Scientist: The target is adenylate kinase from Betaproteobacteria: MKILVTGAAGSGTSTLAAAIAAKLQIASIEADDFLWEPTVPPYRVQREHGTRADLLLAAFNRHNDVVVAGSVMGWGKPVEDAFTLVVFLYVEKAIRIVRLREREVRRFGSADPAFLEWAAQYDDGPKSGRSLLMHRTWLATRACPVLELAGDLSVAQRVDAVWQKLTSLQPRDERKSPDSSHLPTGHSS

The starting minibinder is: QEEEEELEDYRKQKKAFEEEFEKEREEDGDYDDYDYFNAMDAFMQYYRYHRRRGDFSIEELIKSMFQ

The two are predicted to dock like this:
């Protein structure tokens, strides 16, 4: 099982991915951890797309089940087509920016105005980096199920929605097992 | 006031980066809309980290992207 949780900065993708991973007792991975070569100082050499893909696919081979937070758009079909569920989070701009400002102040003592302006441009088009149009275009081409969670939902509400979706995708023959009271395992594979 | 000056610098550097990226993209016919999307994300991460450290260079960032 490979779950992608994606959306704009400030939509809560990492928080949801961590909560899903904790509930399911599976690995959680941040896609952004693969973007750059580990130089000193960081952020000097961007990894080639093929290298990012190989590193993430290696992580998939190490873990039977994983949740990935972030974006893999443009990394190549082997990664982009590997997910069994894509969860897309959309939260309106005003809420996202308030959350990002609060997080920036909490972490760094002040909010970076350049970062907030960059984050605010998501809804307006593809030329601003991570954009709603680019996300929706990419999501429309997914062969796997896509679950869109819109609005200012709590983490618990989001986890419940993902759990219900995962349960609905599971073959129901196992739910009708004649010894459900004695066999404590739901079969996964 | 200081925030306004930081924003004007960001917009200037972003515009300069976009112009250089587009020049390289025109020379290399293999880049697509996802490449631009990913480049702008990388620019934001690079700008946030390096701008105040005195090692910010659009030329070096572009070289890193078009190897």
């Amino acid at each position: 099982m490979k779950i992608l949780v994606t959306g704009a900065a400030g939509s809560g993708t990492s928080t949801l991915a961590a909560a899903i991973a904790a509930k399911l007792q599976i690995a959680s991975i941040e896609a952004d951890d693969f973007l750059w070569e580990p130089t000193v100082p960081p952020y000097r050499v961007q990894r080639e797309h093929g290298t990012r893909a190989d590193l993430l696919l290696a992580a998939f081979n190490r873990h039977n089940d994983v949740v990935v937070a972030g974006s893999v758009m443009g990394w190549g079909k082997p990664v982009e087509d590997a997910f069994t569920l894509v969860v897309f989070l959309y939260v309106e701009k005003a809420i996202r920016i308030v959350r990002l400002r609060e997080r920036e102040v909490r972490r760094f003592g002040s909010a970076d105005p350049a970062f907030l302006e960059w984050a605010a441009q998501y809804d307006d088009g593809p030329k601003s980096g991570r954009s709603l149009l680019m996300h929706r275009t990419w999501l429309a081409t997914r062969a796997c199920p896509v679950l869109e969670l819109a609005g200012d939902l709590s983490v618990a509400q989001r986890v419940d929605a993902v759990w219900q979706k995962l349960t609905s995708l599971q073959p129901r023959d196992e739910r009708k097992s004649p010894d459900s009271s004695h066999l404590p395992t739901g079969h996964s594979s | 006031q200081e925030e306004e000056e930081e924003l004007e610098d960001y917009r200037k550097q972003k515009k300069a980066f976009e112009e250089e990226f587009e020049k390289e993209r025109e020379e290399d016919g293999d880049y697509d809309d996802y490449d631009y999307f990913n480049a702008m994300d990388a620019f934001m991460q690079y700008y946030r980290y390096h701008r105040r450290r005195g090692d910010f260079s659009i030329e070096e960032l572009i070289k890193s992207m078009f190897q």

Every structure here is modelled rather than measured, so each effect on binding is a prediction too.

Does Arg11→Ala + Asp41→Ser improve the binder's affinity?

Colleague: No, predicted affinity drops. Binder Arg11 loses its salt bridge to target Glu117. Binder Asp41 pairs with target Arg130 and hydrogen-bonds to its backbone, whereas serine only grazes it. Either lost charge pair could be responsible. The starting design stays.

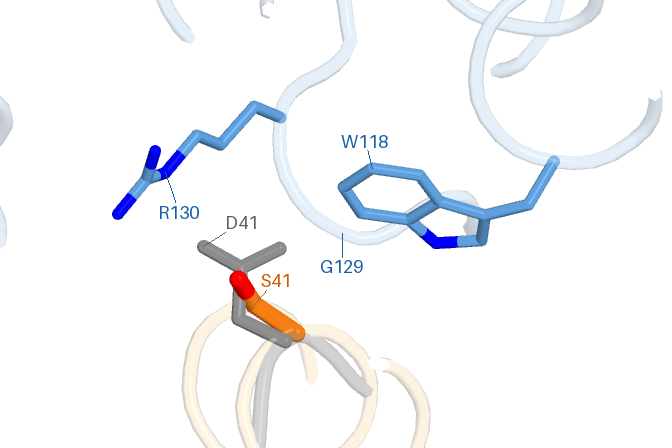
Asp41→Ser, with the old side chain gray, the new one orange, and target Trp118, Gly129 and Arg130 blue. In every panel, a dashed line is a polar contact in that particular model; a bond that most other predictions lack is treated as absent in the text.

Scientist: What is the impact of Phe37→Ala + Ala42→Ser on binding strength?

Colleague: Computed binding strength increases. Binder Ala37 gives up the ring's contact with target Met73 but still rests against Gly129, Arg130 and Met134, so a small side chain may suffice there. Binder Ser42 stays against target Trp36 and adds a hydrogen bond to Gln46. Either substitution could help, and both carry forward.

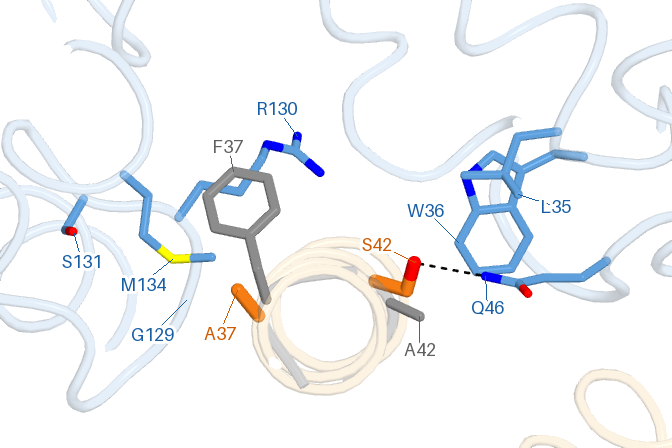
Phe37→Ala + Ala42→Ser among target Leu35, Trp36, Gln46, Gly129, Arg130 and Met134.

Scientist: Is Asp35→Lys + Tyr47→Phe expected to enhance or reduce affinity?

Colleague: It is expected to do neither. Binder Lys35 reaches target His49, where aspartate only brushed Gly74, and either ring at binder position 47 hardly meets the target. Both positions seem peripheral, and neither substitution is kept.

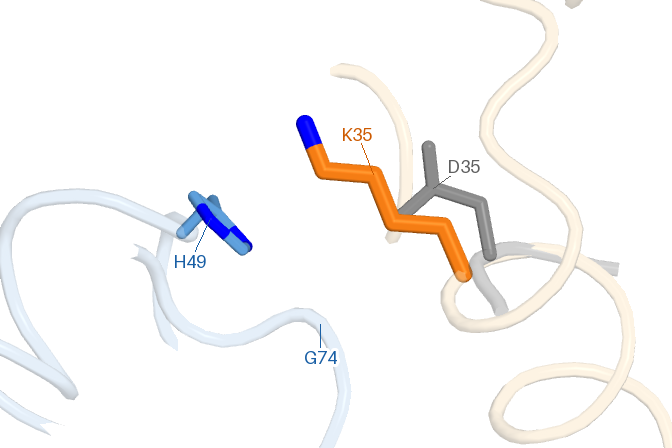
Asp35→Lys beside target His49 and Gly74.

Scientist: Does Lys14→Arg + Tyr49→Lys improve on the best design so far?

Colleague: No, predicted affinity is steady, so the pair is dropped. Binder Arg14 retains contact with target Ser128 and adds a hydrogen bond to Gln121. Binder Lys49 trades target Phe108 for Pro41 while keeping Pro42 and Tyr43, its hydrocarbon stem perhaps standing in for the ring.

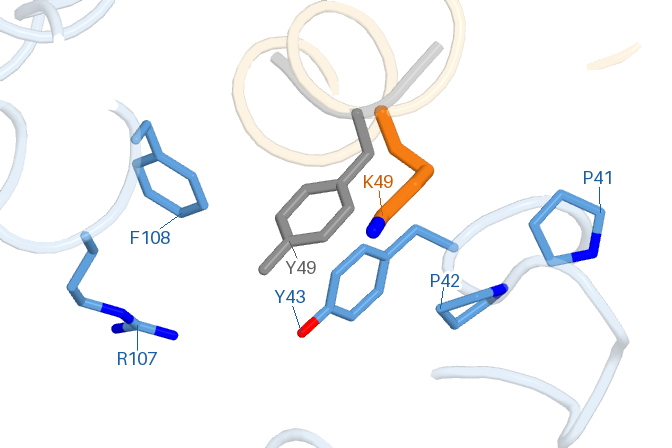
Tyr49→Lys with target Pro41, Pro42, Tyr43, Arg107 and Phe108.

Scientist: How does Glu6→Arg + Arg48→Gln affect binding strength?

Colleague: Modelled binding strength increases. Binder Glu6 sat near the similarly negative target Asp112; arginine forms a salt bridge there and leans on Pro113. Binder Arg48 paired with target Glu104 but lay close to positive Arg103 and Arg107. Neutral glutamine hydrogen-bonds to Glu104 and stays against target Phe115. Relief of repulsion at either site could explain the gain. Both substitutions join the best design so far.

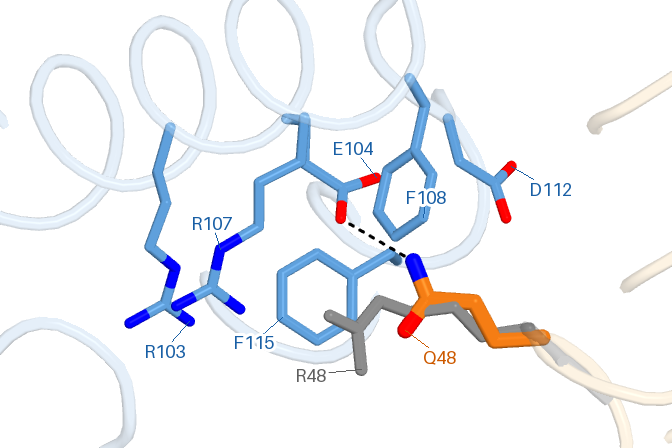
Arg48→Gln among target Arg103, Glu104, Arg107 and Phe115.

Scientist: Should Tyr10→Glu + Tyr34→Phe enhance or reduce affinity?

Colleague: It is expected to reduce it sharply, and is discarded. Binder Glu10 still touches target Ala114, but puts a charge where a broad ring lay. Binder Phe34, lacking the hydroxyl, loses target Gly74 while keeping Met73, Met134 and Trp138. Binder Met44 also parts from target Ala114. The two substitutions' effects cannot be separated.

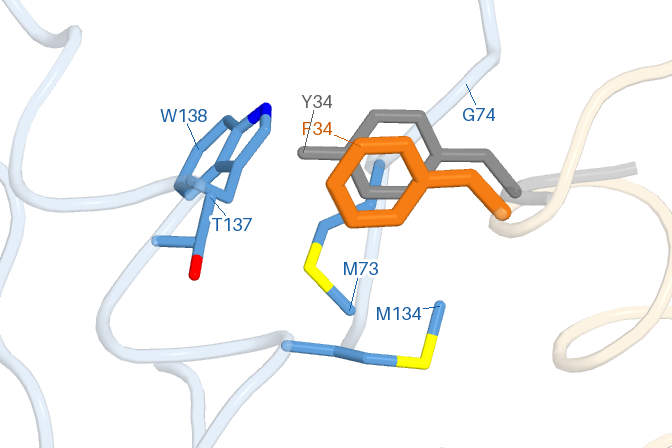
Tyr34→Phe with target Met73, Gly74, Met134 and Trp138.

Scientist: Can you tell me whether Tyr10→Arg + Asp41→Glu improves affinity?

Colleague: Predicted affinity falls steeply, so neither is kept. Binder Arg10 still meets target Ala114, though binder Met44 again loses it. Binder Glu41 preserves the links to target Arg130 but lacks aspartate's hydrogen bond to Trp118. The missing ring or the longer acid may spoil the fit, but the contact changes look modest for such a loss.

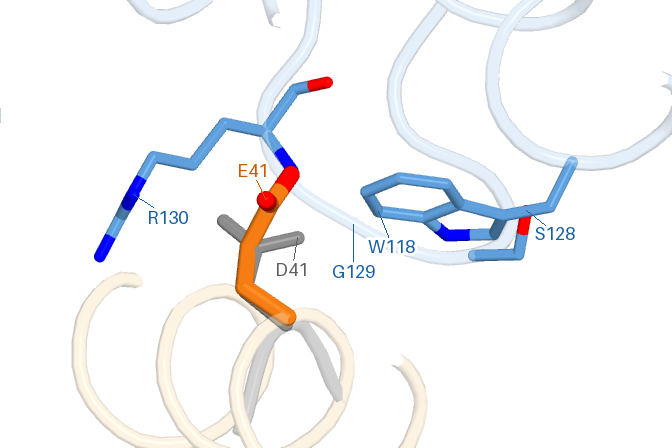
Asp41→Glu beside target Trp118, Ser128, Gly129 and Arg130.

Scientist: What does Arg6→Lys + Tyr31→Lys do to binding strength?

Colleague: Computed binding strength is essentially unaffected. Binder Lys6 keeps target Pro113 without the Asp112 salt bridge, suggesting that bridge is dispensable. In the binder's loop, Tyr31 only skimmed target His49, and lysine finds no lasting partner. The best design so far stands.

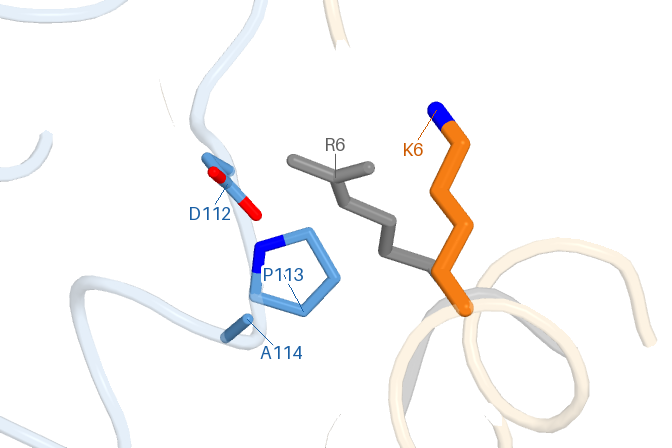
Arg6→Lys near target Asp112, Pro113 and Ala114.

Scientist: Is Arg6→Asn + Tyr10→Ile likely to be enhancing or reducing?

Colleague: The prediction is strongly reducing, so both are set aside. Binder Asn6 loses target Asp112 and Pro113. Binder Ile10 still touches target Ala114, while binder Met44 slips off it once more. Acidic, basic and aliphatic replacements for Tyr10 all accompany large losses, which points to the tyrosine, although it never changes alone.

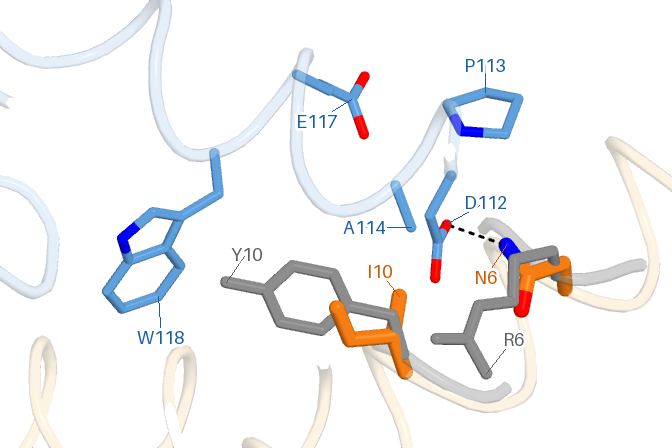
Arg6→Asn + Tyr10→Ile with target Asp112, Pro113, Ala114, Glu117 and Trp118.

Scientist: Does affinity improve with Leu7→Gln + Tyr31→His?

Colleague: No, modelled affinity drops, and neither carries forward. Binder Leu7 nestles against target Pro113 and Glu117, whereas polar glutamine scarcely reaches Pro113. Binder His31 loses only a glancing touch on target His49, so the lost leucine packing is the likelier cause.

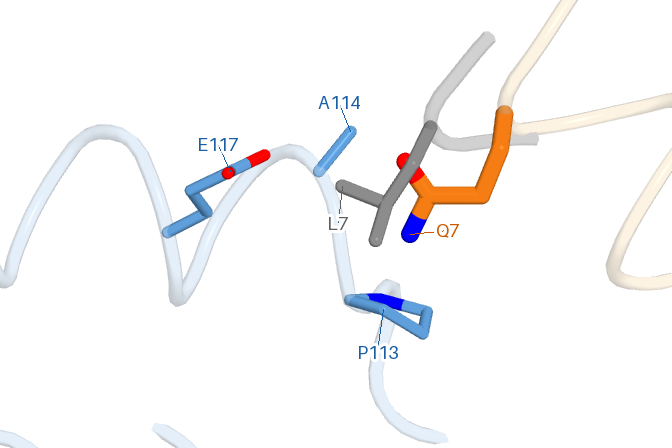
Leu7→Gln beside target Pro113, Ala114 and Glu117.

Scientist: Identify the impact of Ser42→Leu + Arg52→Lys.

Colleague: Predicted binding strength is about the same. Binder Leu42 replaces the hydrogen bond to target Gln46 with packing across Leu35, Trp36 and Gln46. Binder Lys52 loses arginine's salt bridge to target Glu104. These changes may cancel, or each may matter little. Neither is adopted.

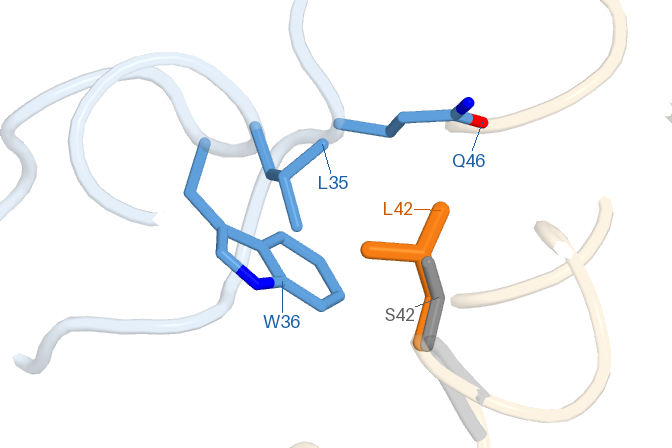
Ser42→Leu with target Leu35, Trp36 and Gln46.

Scientist: Would Gln45→Met + Gln48→Arg enhance affinity or reduce it?

Colleague: Neither is expected, and both glutamines stay. Binder Met45 cannot reproduce the hydrogen bonds to target Asp32 and Trp36, while binder Arg48 turns the hydrogen bond to target Glu104 back into a salt bridge. That may compensate, and it cautions against crediting Gln48 alone for the earlier gain.

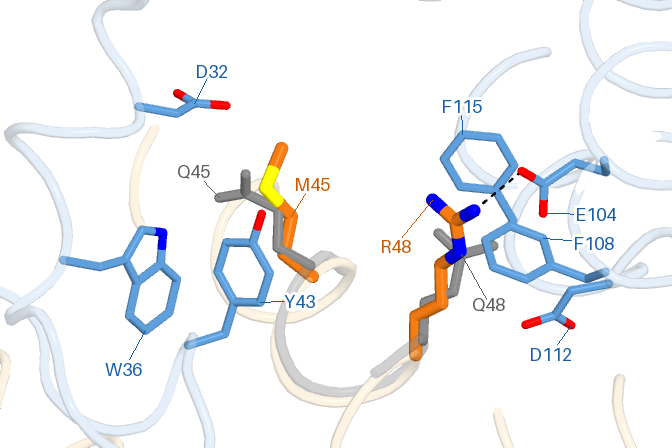
Gln45→Met + Gln48→Arg among target Asp32, Trp36, Glu104 and Phe115.

Scientist: Is affinity improved by Leu7→Tyr + His50→Met?

Colleague: No, computed affinity drops a long way, and the pair is rejected. Binder His50 lies against target Pro41, Tyr43 and Arg44 and hydrogen-bonds to the backbone of Pro42 and Tyr43; methionine retains only Arg44. Binder Tyr7 trades target Pro113 for Ala114 and hydrogen-bonds to Glu117, which loses its salt bridge with binder Arg11. Both sites may contribute.

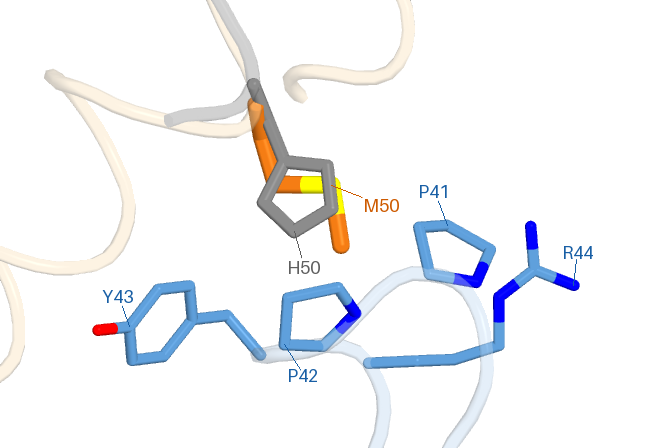
His50→Met beside target Pro41, Pro42, Tyr43 and Arg44.

Scientist: How does binding strength respond to Asp33→His + His50→Ser?

Colleague: It is predicted to decrease, so neither is retained. Binder position 33 only brushes target Met134 either way, while the short Ser50 loses all of histidine's hold on the target's Pro41 to Arg44 loop. As with methionine, the missing backbone hydrogen bonds and ring packing are plausible causes.

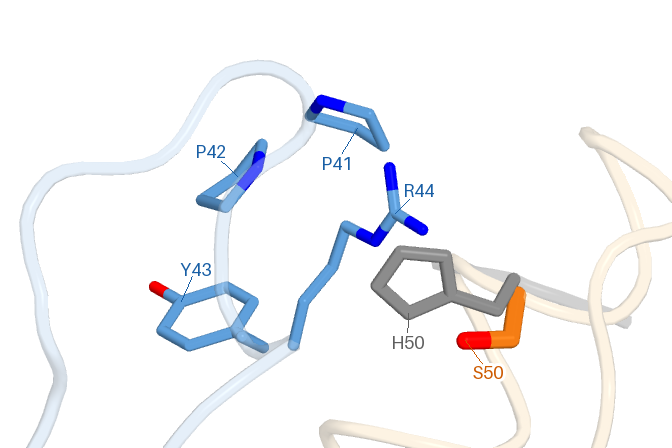
His50→Ser with target Pro41, Pro42, Tyr43 and Arg44.

Scientist: Is Asp35→Glu + Ser42→Ala expected to be enhancing or reducing?

Colleague: It is expected to be neither, and is not kept. Binder Glu35 makes fuller contact with target His49. Binder Ala42 keeps target Trp36 but loses the Gln46 hydrogen bond. That bond thus seems optional, hinting that Phe37→Ala mattered more in the earlier pair, without isolating it.

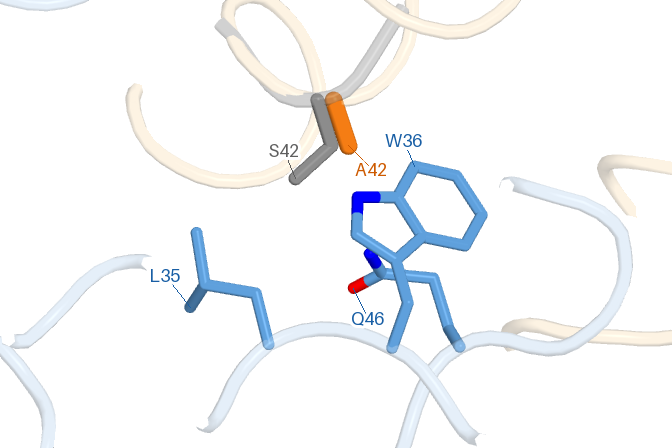
Ser42→Ala near target Leu35, Trp36 and Gln46.

Scientist: Which design is best overall?

Colleague: The one carrying Glu6→Arg + Phe37→Ala + Ala42→Ser + Arg48→Gln, which has a confidently modelled interface and is predicted to bind better than the start: QEEEERLEDYRKQKKAFEEEFEKEREEDGDYDDYDYANAMDSFMQYYQYHRRRGDFSIEELIKSMFQ

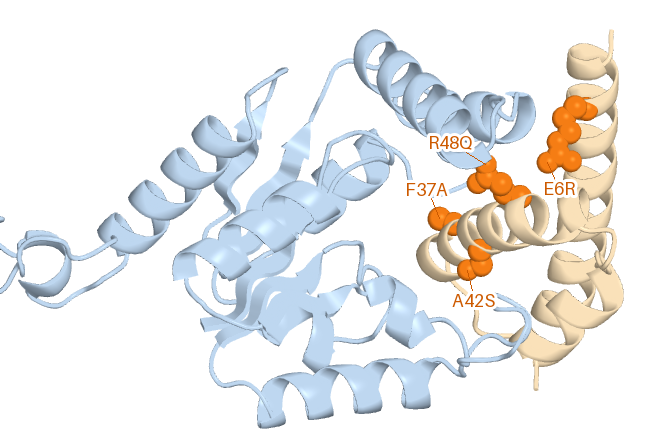
The final complex, with the target pale blue, the binder pale orange and side chains that differ from the start as orange spheres.

Scientist: What does this target want from a binder?

Colleague: The substitutions come in pairs, so preferences at single positions are inferences. On the binder's first helix, the predictions favor hydrophobic Leu7, aromatic Tyr10 and positive Arg11 facing target Pro113, Ala114 and Glu117, with arginine or lysine at binder position 6 near target Asp112.

On the second helix, they favor a short acid, Asp41, at target Arg130 and Trp118, and a hydrogen-bonding ring, His50, on the target's Pro41 to Arg44 loop. More tentatively, they favor a small binder Ala37, and Tyr34 against target Met73, Met134 and Trp138. Binder position 42 accepts alanine, serine or leucine, 48 accepts glutamine or arginine, and 35 takes either charge.

They disfavor an acid beside target Asp112, replacing binder Leu7, Tyr10 or His50, and stripping the charges from binder Arg11 and Asp41 together.